Nanobody variants against a DUF960 protein

The target is a DUF960 domain-containing protein from Sporomusaceae.

Target sequence: MFTSKWYATRGIATEVGLDIQLTLWSMIDKRKKIGIEVDYLQVFELSINSKDGISVQKVIHRQECPPAIATYFLPIIETPIEMTIWAMDSEEYCMMLLPEEY

Starting nanobody, numbered sequentially along the chain: QLQLVESGGGLVQAGGSLRLSCTASGFTGVMGWFRQGPGKEREFVASISSNGGYTNYADSVKGRFTISRDNAKNTLYLQMNSLKSEDTAVYYCAADDGIYGLLPQDPALWDYWGKGTRVTVSS

Predicted complex (target, then binder):
């Protein structure tokens, strides 16, 4: 799973910087590296974590089957955003999309 | 090849303070402290970005513990104040290459680990 060429929808391309897109794909690769079977649907919950006047991108990366959840902070991201992003494997390609684009 | 060596563990009374150190050989990336209490899973304590500009803490230690790093000495620190018996654990230094600036919280996502240093907080 998640071995085919990957694409992004118009919504992702317009709302999500390439730096964030690449880090989300890399989280799927980290999940594979630690031996967790990846589900066809990967869910990313992006939120802004504020501490001491500093805002940082937080991402909760989860899947249903098998259940898995990981939390990341991304201090290198200059403009953090709040949204839910999906990545879906469709066998012949992978797509990053907003849930409303499904 | 990265080696992480913790030091500074010991026995301390509740309310006391202790400072842990971790010396890293030849590698700089994101670093963190984890701990494992008796019969428990290894849990996140604190993490710090490569340049030291961002720190994160578990809720249970927020306001009592301070993570810091001295990149000139390749050393990570954990200042532990107002220690409680619940802080009794083996403390582990961890490191990760931090590709794309990732700072993971889950122990399974960290590539490099020290052997740990024991902290015992007596009441």
């Amino acid at each position: 799973m998640f071995t085919s060429k990957w694409y992004a929808t118009r919504g992702i391309a317009t709302e999500v910087g390439l730096d964030i897109q690449l880090t989300l794909w890399s989280m799927i690769d980290k999940r594979k590296k630690i031996g967790i079977e990846v589900d066809y649907l990967q869910v990313f919950e992006l939120s802004i974590n504020s501490k001491d006047g500093i805002s940082v991108q937080k991402v909760i990366h989860r899947q249903e089957c098998p259940p898995a959840i990981a939390t990341y902070f991304l201090p290198i991201i200059e403009t953090p955003i709040e949204m839910t992003i999906w990545a879906m494997d469709s066998e012949e390609y992978c797509m990053m999309l907003l849930p409303e684009e499904y | 090849q990265l080696q992480l060596v913790e030091s500074g563990g010991g026995l301390v009374q509740a309310g006391g303070s202790l400072r842990l150190s971790c010396t890293a050989s030849g590698f700089t990336g994101v670093m963190g402290w984890f701990r494992q209490g008796p019969g428990k899973e290894r849990e996140f304590v604190a993490s710090i970005s490569s340049n030291g500009g961002y720190t994160n803490y578990a809720d249970s230690v927020k306001g009592r513990f301070t993570i810091s790093r001295d990149n000139a000495k390749n050393t990570l620190y954990l200042q532990m104040n107002s220690l409680k018996s619940e802080d009794t654990a083996v403390y582990y230094c961890a490191a990760d290459d931090g590709i794309y600036g990732l700072l993971p919280q889950d122990p399974a996502l960290w590539d490099y680990w020290g052997k740990g240093t024991r902290v015992t907080v007596s009441s």

Every structure and every change in binding described here is computed, and none has been measured.

If the nanobody takes D to E at position 106, does binding suffer? Prediction: no, it improves. The original aspartate only grazes target I69, whereas glutamate rests against target A70 and hydrogen bonds to the backbone of T71. The charge is unchanged, so the extra methylene probably supplies the reach needed for that bond. The edit is kept in the working design, meaning the best design so far, on which each new variant is built.

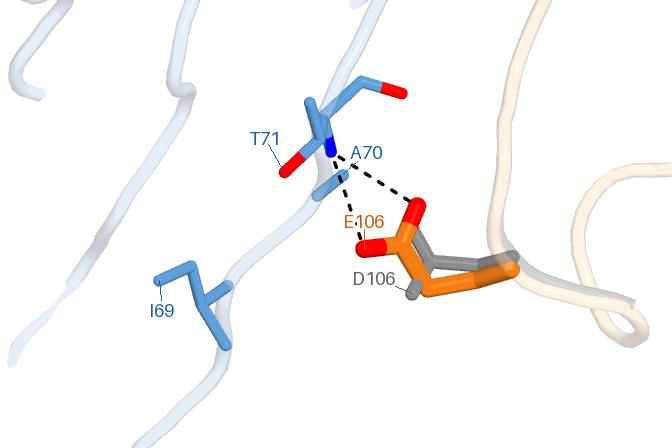
D to E at position 106, with the old side chain in gray, the new one in orange and target I69, A70 and T71 in blue. The close-ups each come from a single predicted structure, whose polar contacts are dashed; some don't hold up in repeat predictions, and the text doesn't count them.

Suppose the edit is Q to W at position 105. Is that an upgrade? Prediction: no, a large downgrade. Binder Q105 makes a backbone-to-backbone hydrogen bond with target T71 and lies against T71 and F73. With tryptophan, the nanobody cannot be placed reliably, so its new contacts are unknown. The bulky ring may not fit where the two backbones run so close. Q105 stays.

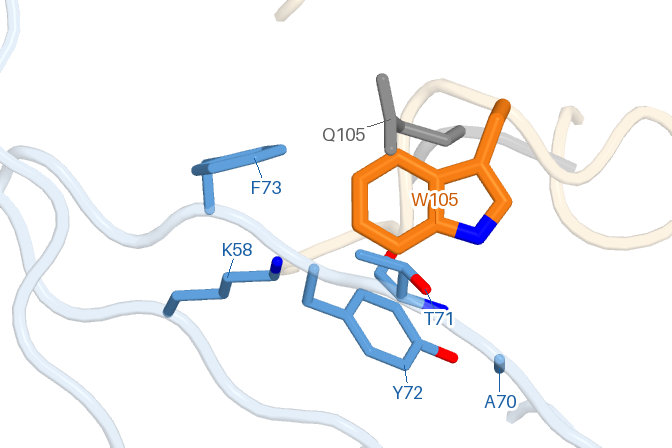
Q to W at position 105, overlaid on the earlier design's pose beside target K58, A70, T71, Y72 and F73.

Might T to S at position 28 make the nanobody bind more poorly? Prediction: no, binding should be similar. Neither residue keeps a consistent contact with the target, so removing a methyl group here seems to change little at the interface. The working design keeps T28.

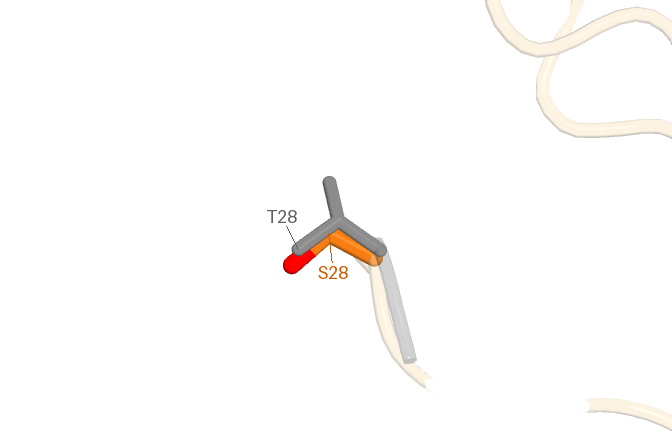
T to S at position 28, with no target residue near enough to draw.

Which binds more strongly, a variant with E to L at position 106 or the working design? Prediction: the working design, by a wide margin. Glutamate touches target A70 and hydrogen bonds to the T71 backbone, while the leucine variant has no trustworthy pose. Leucine's side chain cannot make hydrogen bonds, which suggests that nonpolar contact alone is not enough here. E106 remains.

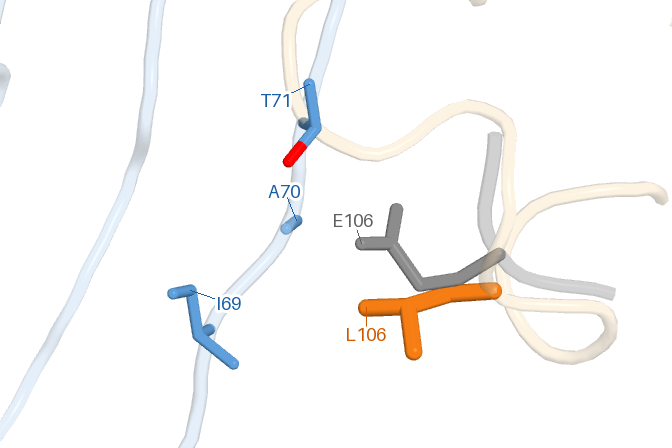
E to L at position 106, overlaid on the earlier design's pose beside target I69, A70 and T71.

Would binding suffer with Q to D at position 105? Prediction: yes, severely. No dependable arrangement of the complex emerges. Aspartate could in principle keep glutamine's backbone bond to target T71, so the side chain is the likelier problem. Being shorter and charged, it may be poorly suited to lying across target T71 and F73. The edit is dropped.

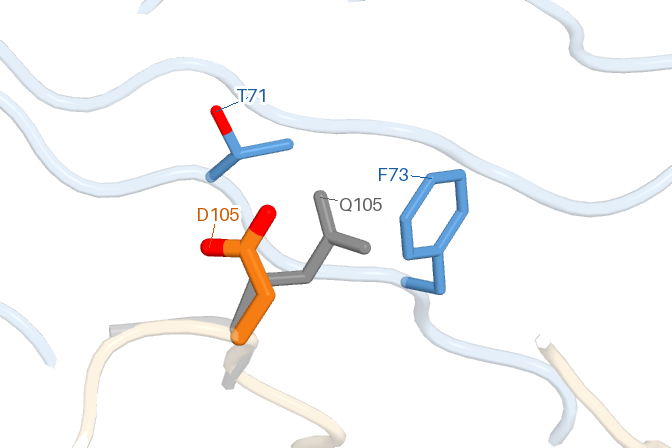
Q to D at position 105, shown with target T71 and F73.

Suppose we swap Y to F at position 100. Does that upgrade binding? Prediction: yes, it does. Both rings sit against L22, T23 and S26 on a target helix, so the contacts alone do not explain the gain. One possibility is that tyrosine's hydroxyl gives up some contact with water without finding a good partner, a cost phenylalanine avoids. F100 joins E106 in the working design.

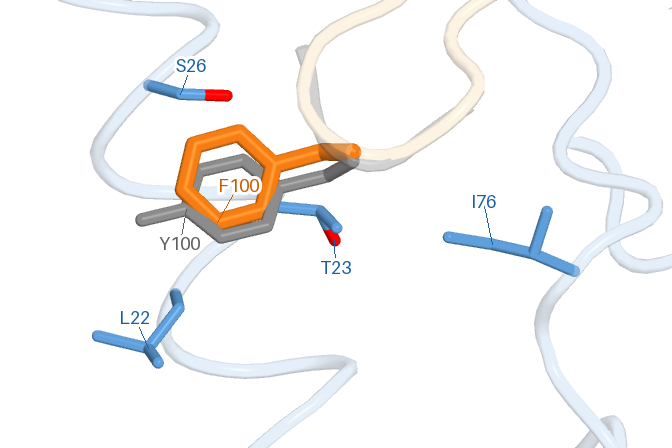
Y to F at position 100, shown with target L22, T23, S26 and I76.

Should we expect poorer binding from A to I at position 108? Prediction: no, about the same. Alanine just brushes target I34, and isoleucine settles against it. Binder E106 gains packing and a hydrogen bond with target T71, and binder L109 trades target I34 for A70. Meanwhile, binder L102 loses target K30 and binder Q105 loses target F73. The gains and losses plausibly cancel, and A108 is retained.

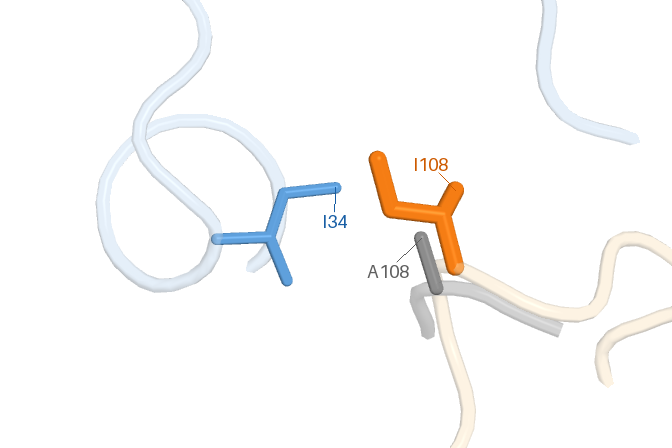
A to I at position 108, shown with target I34.

Rank E to S at position 106 against the working design: which binds more strongly? Prediction: the working design, by far. The serine variant's placement is too uncertain to read contacts from. Serine can form hydrogen bonds, but it lacks the charge and is probably too short to reproduce glutamate's hold on target A70 and the T71 backbone. Glutamate stays.

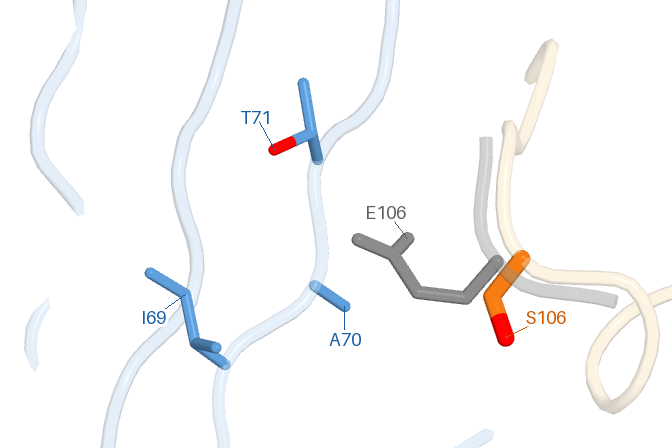
E to S at position 106, shown with target I69, A70 and T71.

If the edit is I to P at position 99, does binding suffer? Prediction: no, it actually improves. Neither residue has a lasting contact with the target, so direct interactions offer no explanation. Proline restricts the backbone, and it may help hold this long binder loop in a shape that presents F100 and L102 to the target. P99 is carried forward with F100 and E106.

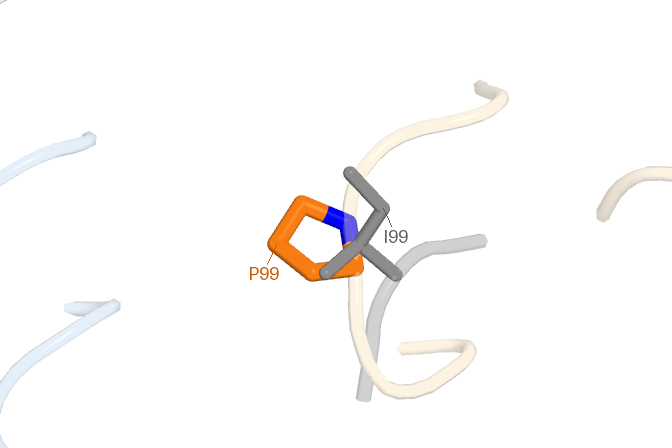
I to P at position 99, with no target residue within drawing range.

Suppose the nanobody carries N to D at position 51. Is that an upgrade? Prediction: no, more of a wash. Neither the amide nor the acid engages the target steadily. Nearby, binder T55 picks up a backbone hydrogen bond to target K51, but with no evident benefit. The working design keeps its asparagine.

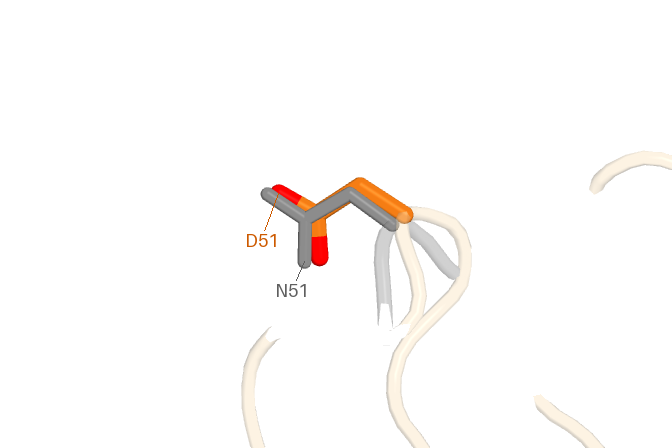
N to D at position 51, with no target residue close enough to appear.

Might a variant with P to N at position 104 bind more poorly? Prediction: yes, much more poorly. Proline rests against target Y72, and with asparagine there is no convincing pose. A proline ring offers a nonpolar face to an aromatic neighbor and also constrains the loop. Losing both features could unsettle the backbone bonds made by binder L103 and Q105 on either side. P104 stays.

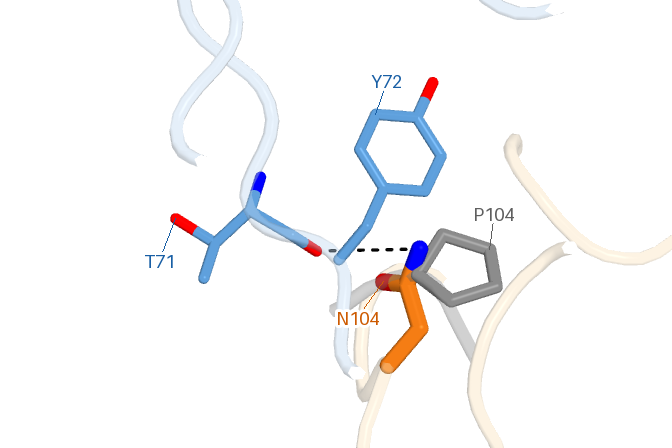
P to N at position 104, shown with target T71 and Y72.

Between F to R at position 100 and the working design, which is the stronger binder? Prediction: the working design. Arginine still lies against target L22 and T23 and adds a hydrogen bond to T23, but it gives up S26. Elsewhere, binder L102 loses target K30 while binder E106 gains packing against target T71. This helix surface appears to prefer a nonpolar ring to a flexible, charged chain, even one that makes a hydrogen bond. F100 is retained.

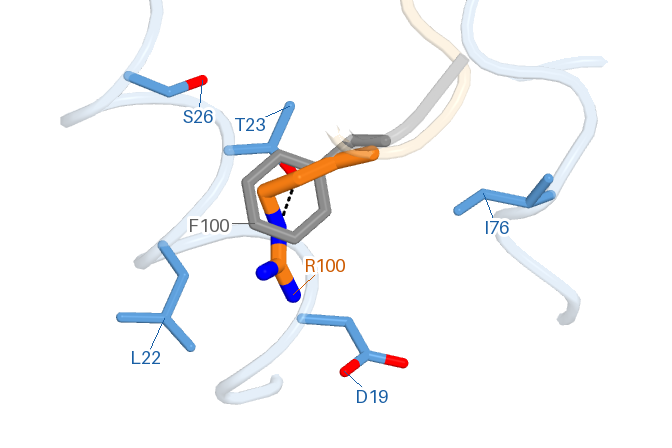
F to R at position 100, shown with target D19, L22, T23, S26 and I76.

Would L to D at position 103 hurt binding? Prediction: yes, badly. Aspartate keeps leucine's backbone hydrogen bond and packing with target F73, but no longer meets target P75. A new salt bridge between binder D111 and target K30 does not make up the difference. The likely cost is placing a charge on a nonpolar patch while leaving part of that patch uncovered. The edit is discarded.

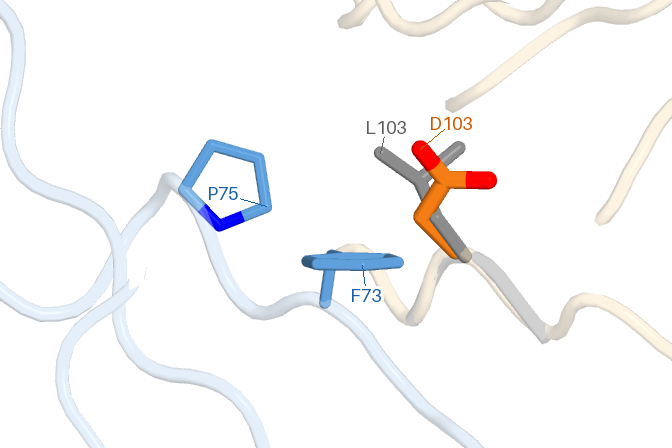
L to D at position 103, shown with target F73 and P75.

Suppose we try E to W at position 106. Is binding upgraded? Prediction: no, it is sharply downgraded. The complex has no reliable geometry, so nothing can be said about what replaces glutamate's contacts with target A70 and T71. Leucine, serine and tryptophan differ widely in size, yet all lack a carboxylate. That points to the acidic group as the useful feature, with glutamate placing it better than aspartate. E106 is kept.

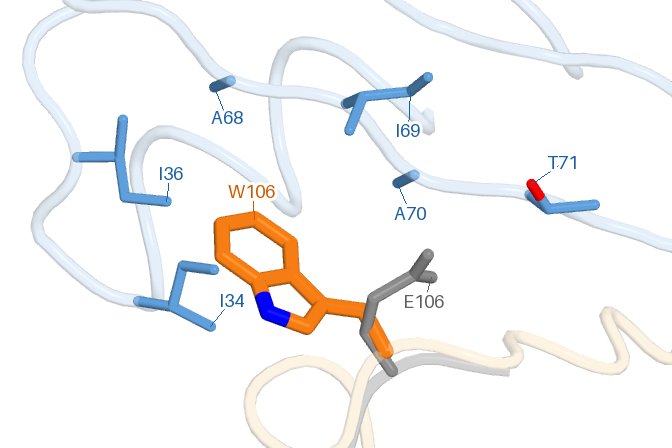
E to W at position 106, shown with target I34, I36, A68, I69, A70 and T71.

Is poorer binding to be expected from N to W at position 56? Prediction: yes, binding should weaken. Asparagine sits against target F73, and tryptophan keeps that contact while also reaching target N49. The contacts do not account for the loss, though the large ring may be awkward to accommodate. Touching more of the target is no guarantee of a gain, and N56 stays.

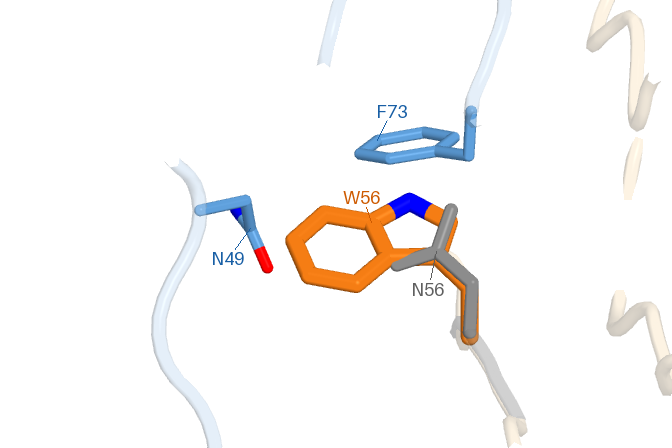
N to W at position 56, shown with target N49 and F73.

Set S to I at position 49 against the working design: which binds more strongly? Prediction: the working design, by a long way. Serine only skims target P75, while isoleucine presses against it, which on its own would not explain a loss. A larger, branched side chain may crowd a spot where binder Y54 and L103 already meet that proline. The nanobody keeps S49.

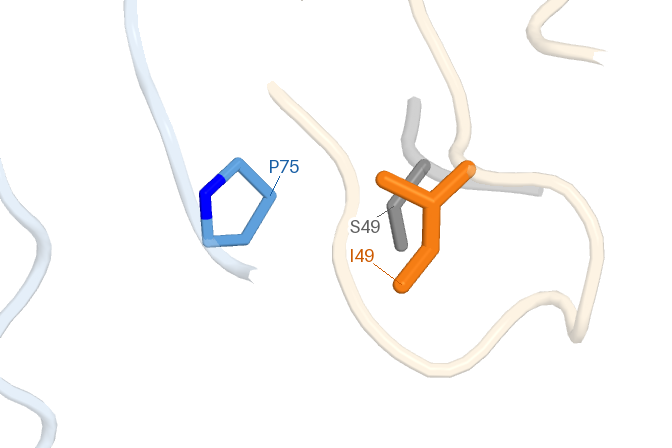
S to I at position 49, shown with target P75.

If we make the edit P to F at position 104, does binding suffer? Prediction: yes, it does. Phenylalanine preserves the contact with target Y72 and adds target K30. However, binder L102 loses target M27 and K30, and binder L103 no longer packs against target F73. The bigger ring seems to gain its contact at its neighbors' expense. Its nonpolar face may be why the penalty is milder than with asparagine, but proline remains in the working design.

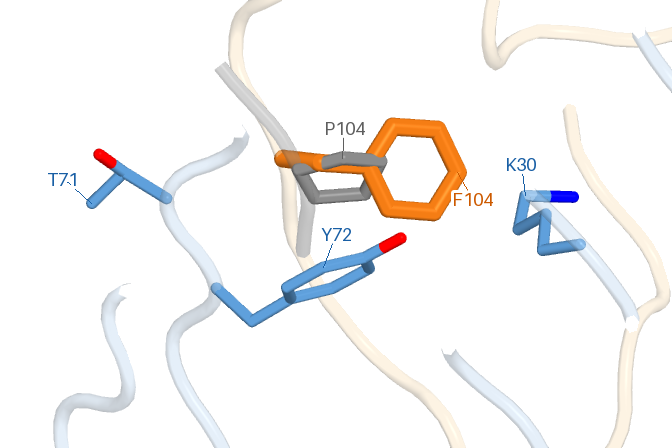
P to F at position 104, shown with target K30, T71 and Y72.

Suppose the swap is L to A at position 109. Is that a step up for binding? Prediction: no, a big step down. The backbone hydrogen bond to target K30 survives, but alanine loses leucine's contacts with target I34 and Y72. Binder N56 also loses target F73. Leucine's nonpolar bulk probably matters because it fills the space between a target helix and a strand. L109 stays.

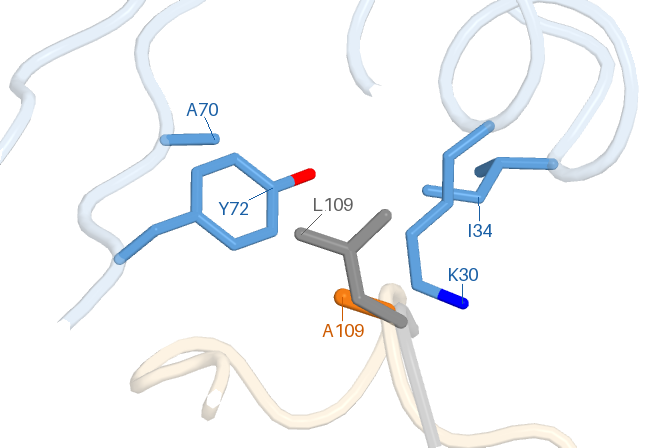
L to A at position 109, shown with target K30, I34, A70 and Y72.

Might L to I at position 103 give a poorer binder? Prediction: no, binding should be comparable. Isoleucine keeps the backbone bond to target F73 and the contact with P75, though it stops packing against F73. Binder E106 gains packing and a hydrogen bond with target T71, binder L109 shifts from target I34 to A70, and binder Q105 loses target F73. Set beside the aspartate result, this suggests that nonpolar cover for target P75 matters more than exact shape. L103 is retained.

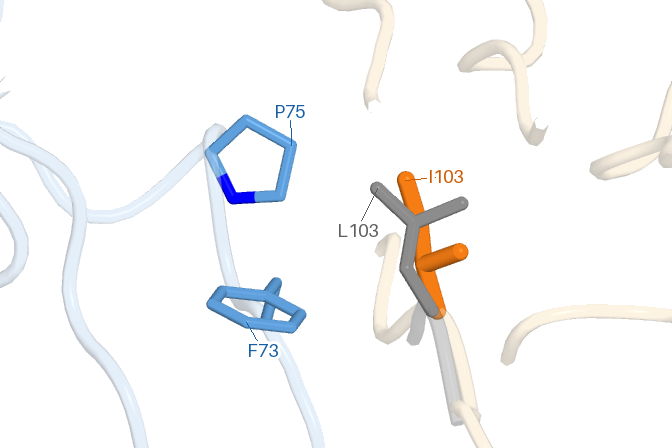
L to I at position 103, shown with target F73 and P75.

The best design overall combines D to E at position 106, Y to F at position 100 and I to P at position 99. It is predicted to bind far better than the starting nanobody, and its interface is modelled with confidence.

Final sequence: QLQLVESGGGLVQAGGSLRLSCTASGFTGVMGWFRQGPGKEREFVASISSNGGYTNYADSVKGRFTISRDNAKNTLYLQMNSLKSEDTAVYYCAADDGPFGLLPQEPALWDYWGKGTRVTVSS

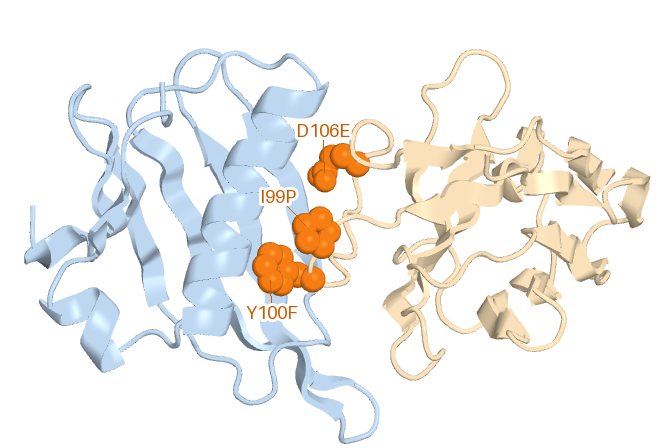
The whole final complex, with the target in pale blue, the binder in pale orange and the side chains that differ from the start as orange spheres.

For this target, the predictions favor a binder loop that runs along a strand while covering the neighboring helix. Binder L103 and Q105 pair their backbones with target F73 and T71, and their side chains count too. Position 103 does well with leucine or isoleucine against target P75, and position 105 prefers glutamine to a bulky ring or a short acid. Position 106 does best with an acid long enough to reach the target's T71 backbone.

The favored nonpolar residues are phenylalanine at 100 against the target helix, proline at 104 against target Y72, and leucine at 109 between target I34 and Y72. Proline is also favored at 99, perhaps for loop shape. In the model, binder L102 spans helix and strand, binder Y54 covers target V56, F73 and P75, and binder D96 and D111 form salt bridges with target K30 and K33, respectively, though no variant tests these positions directly.

The predictions argue against charge at binder positions 100 and 103, extra bulk at 49 and 56, replacing the proline at 104, removing the acid at 106 and shrinking the side chain at 109. An added contact is worth judging by what happens around it, since several variants gain one and are still expected to bind no better, or worse.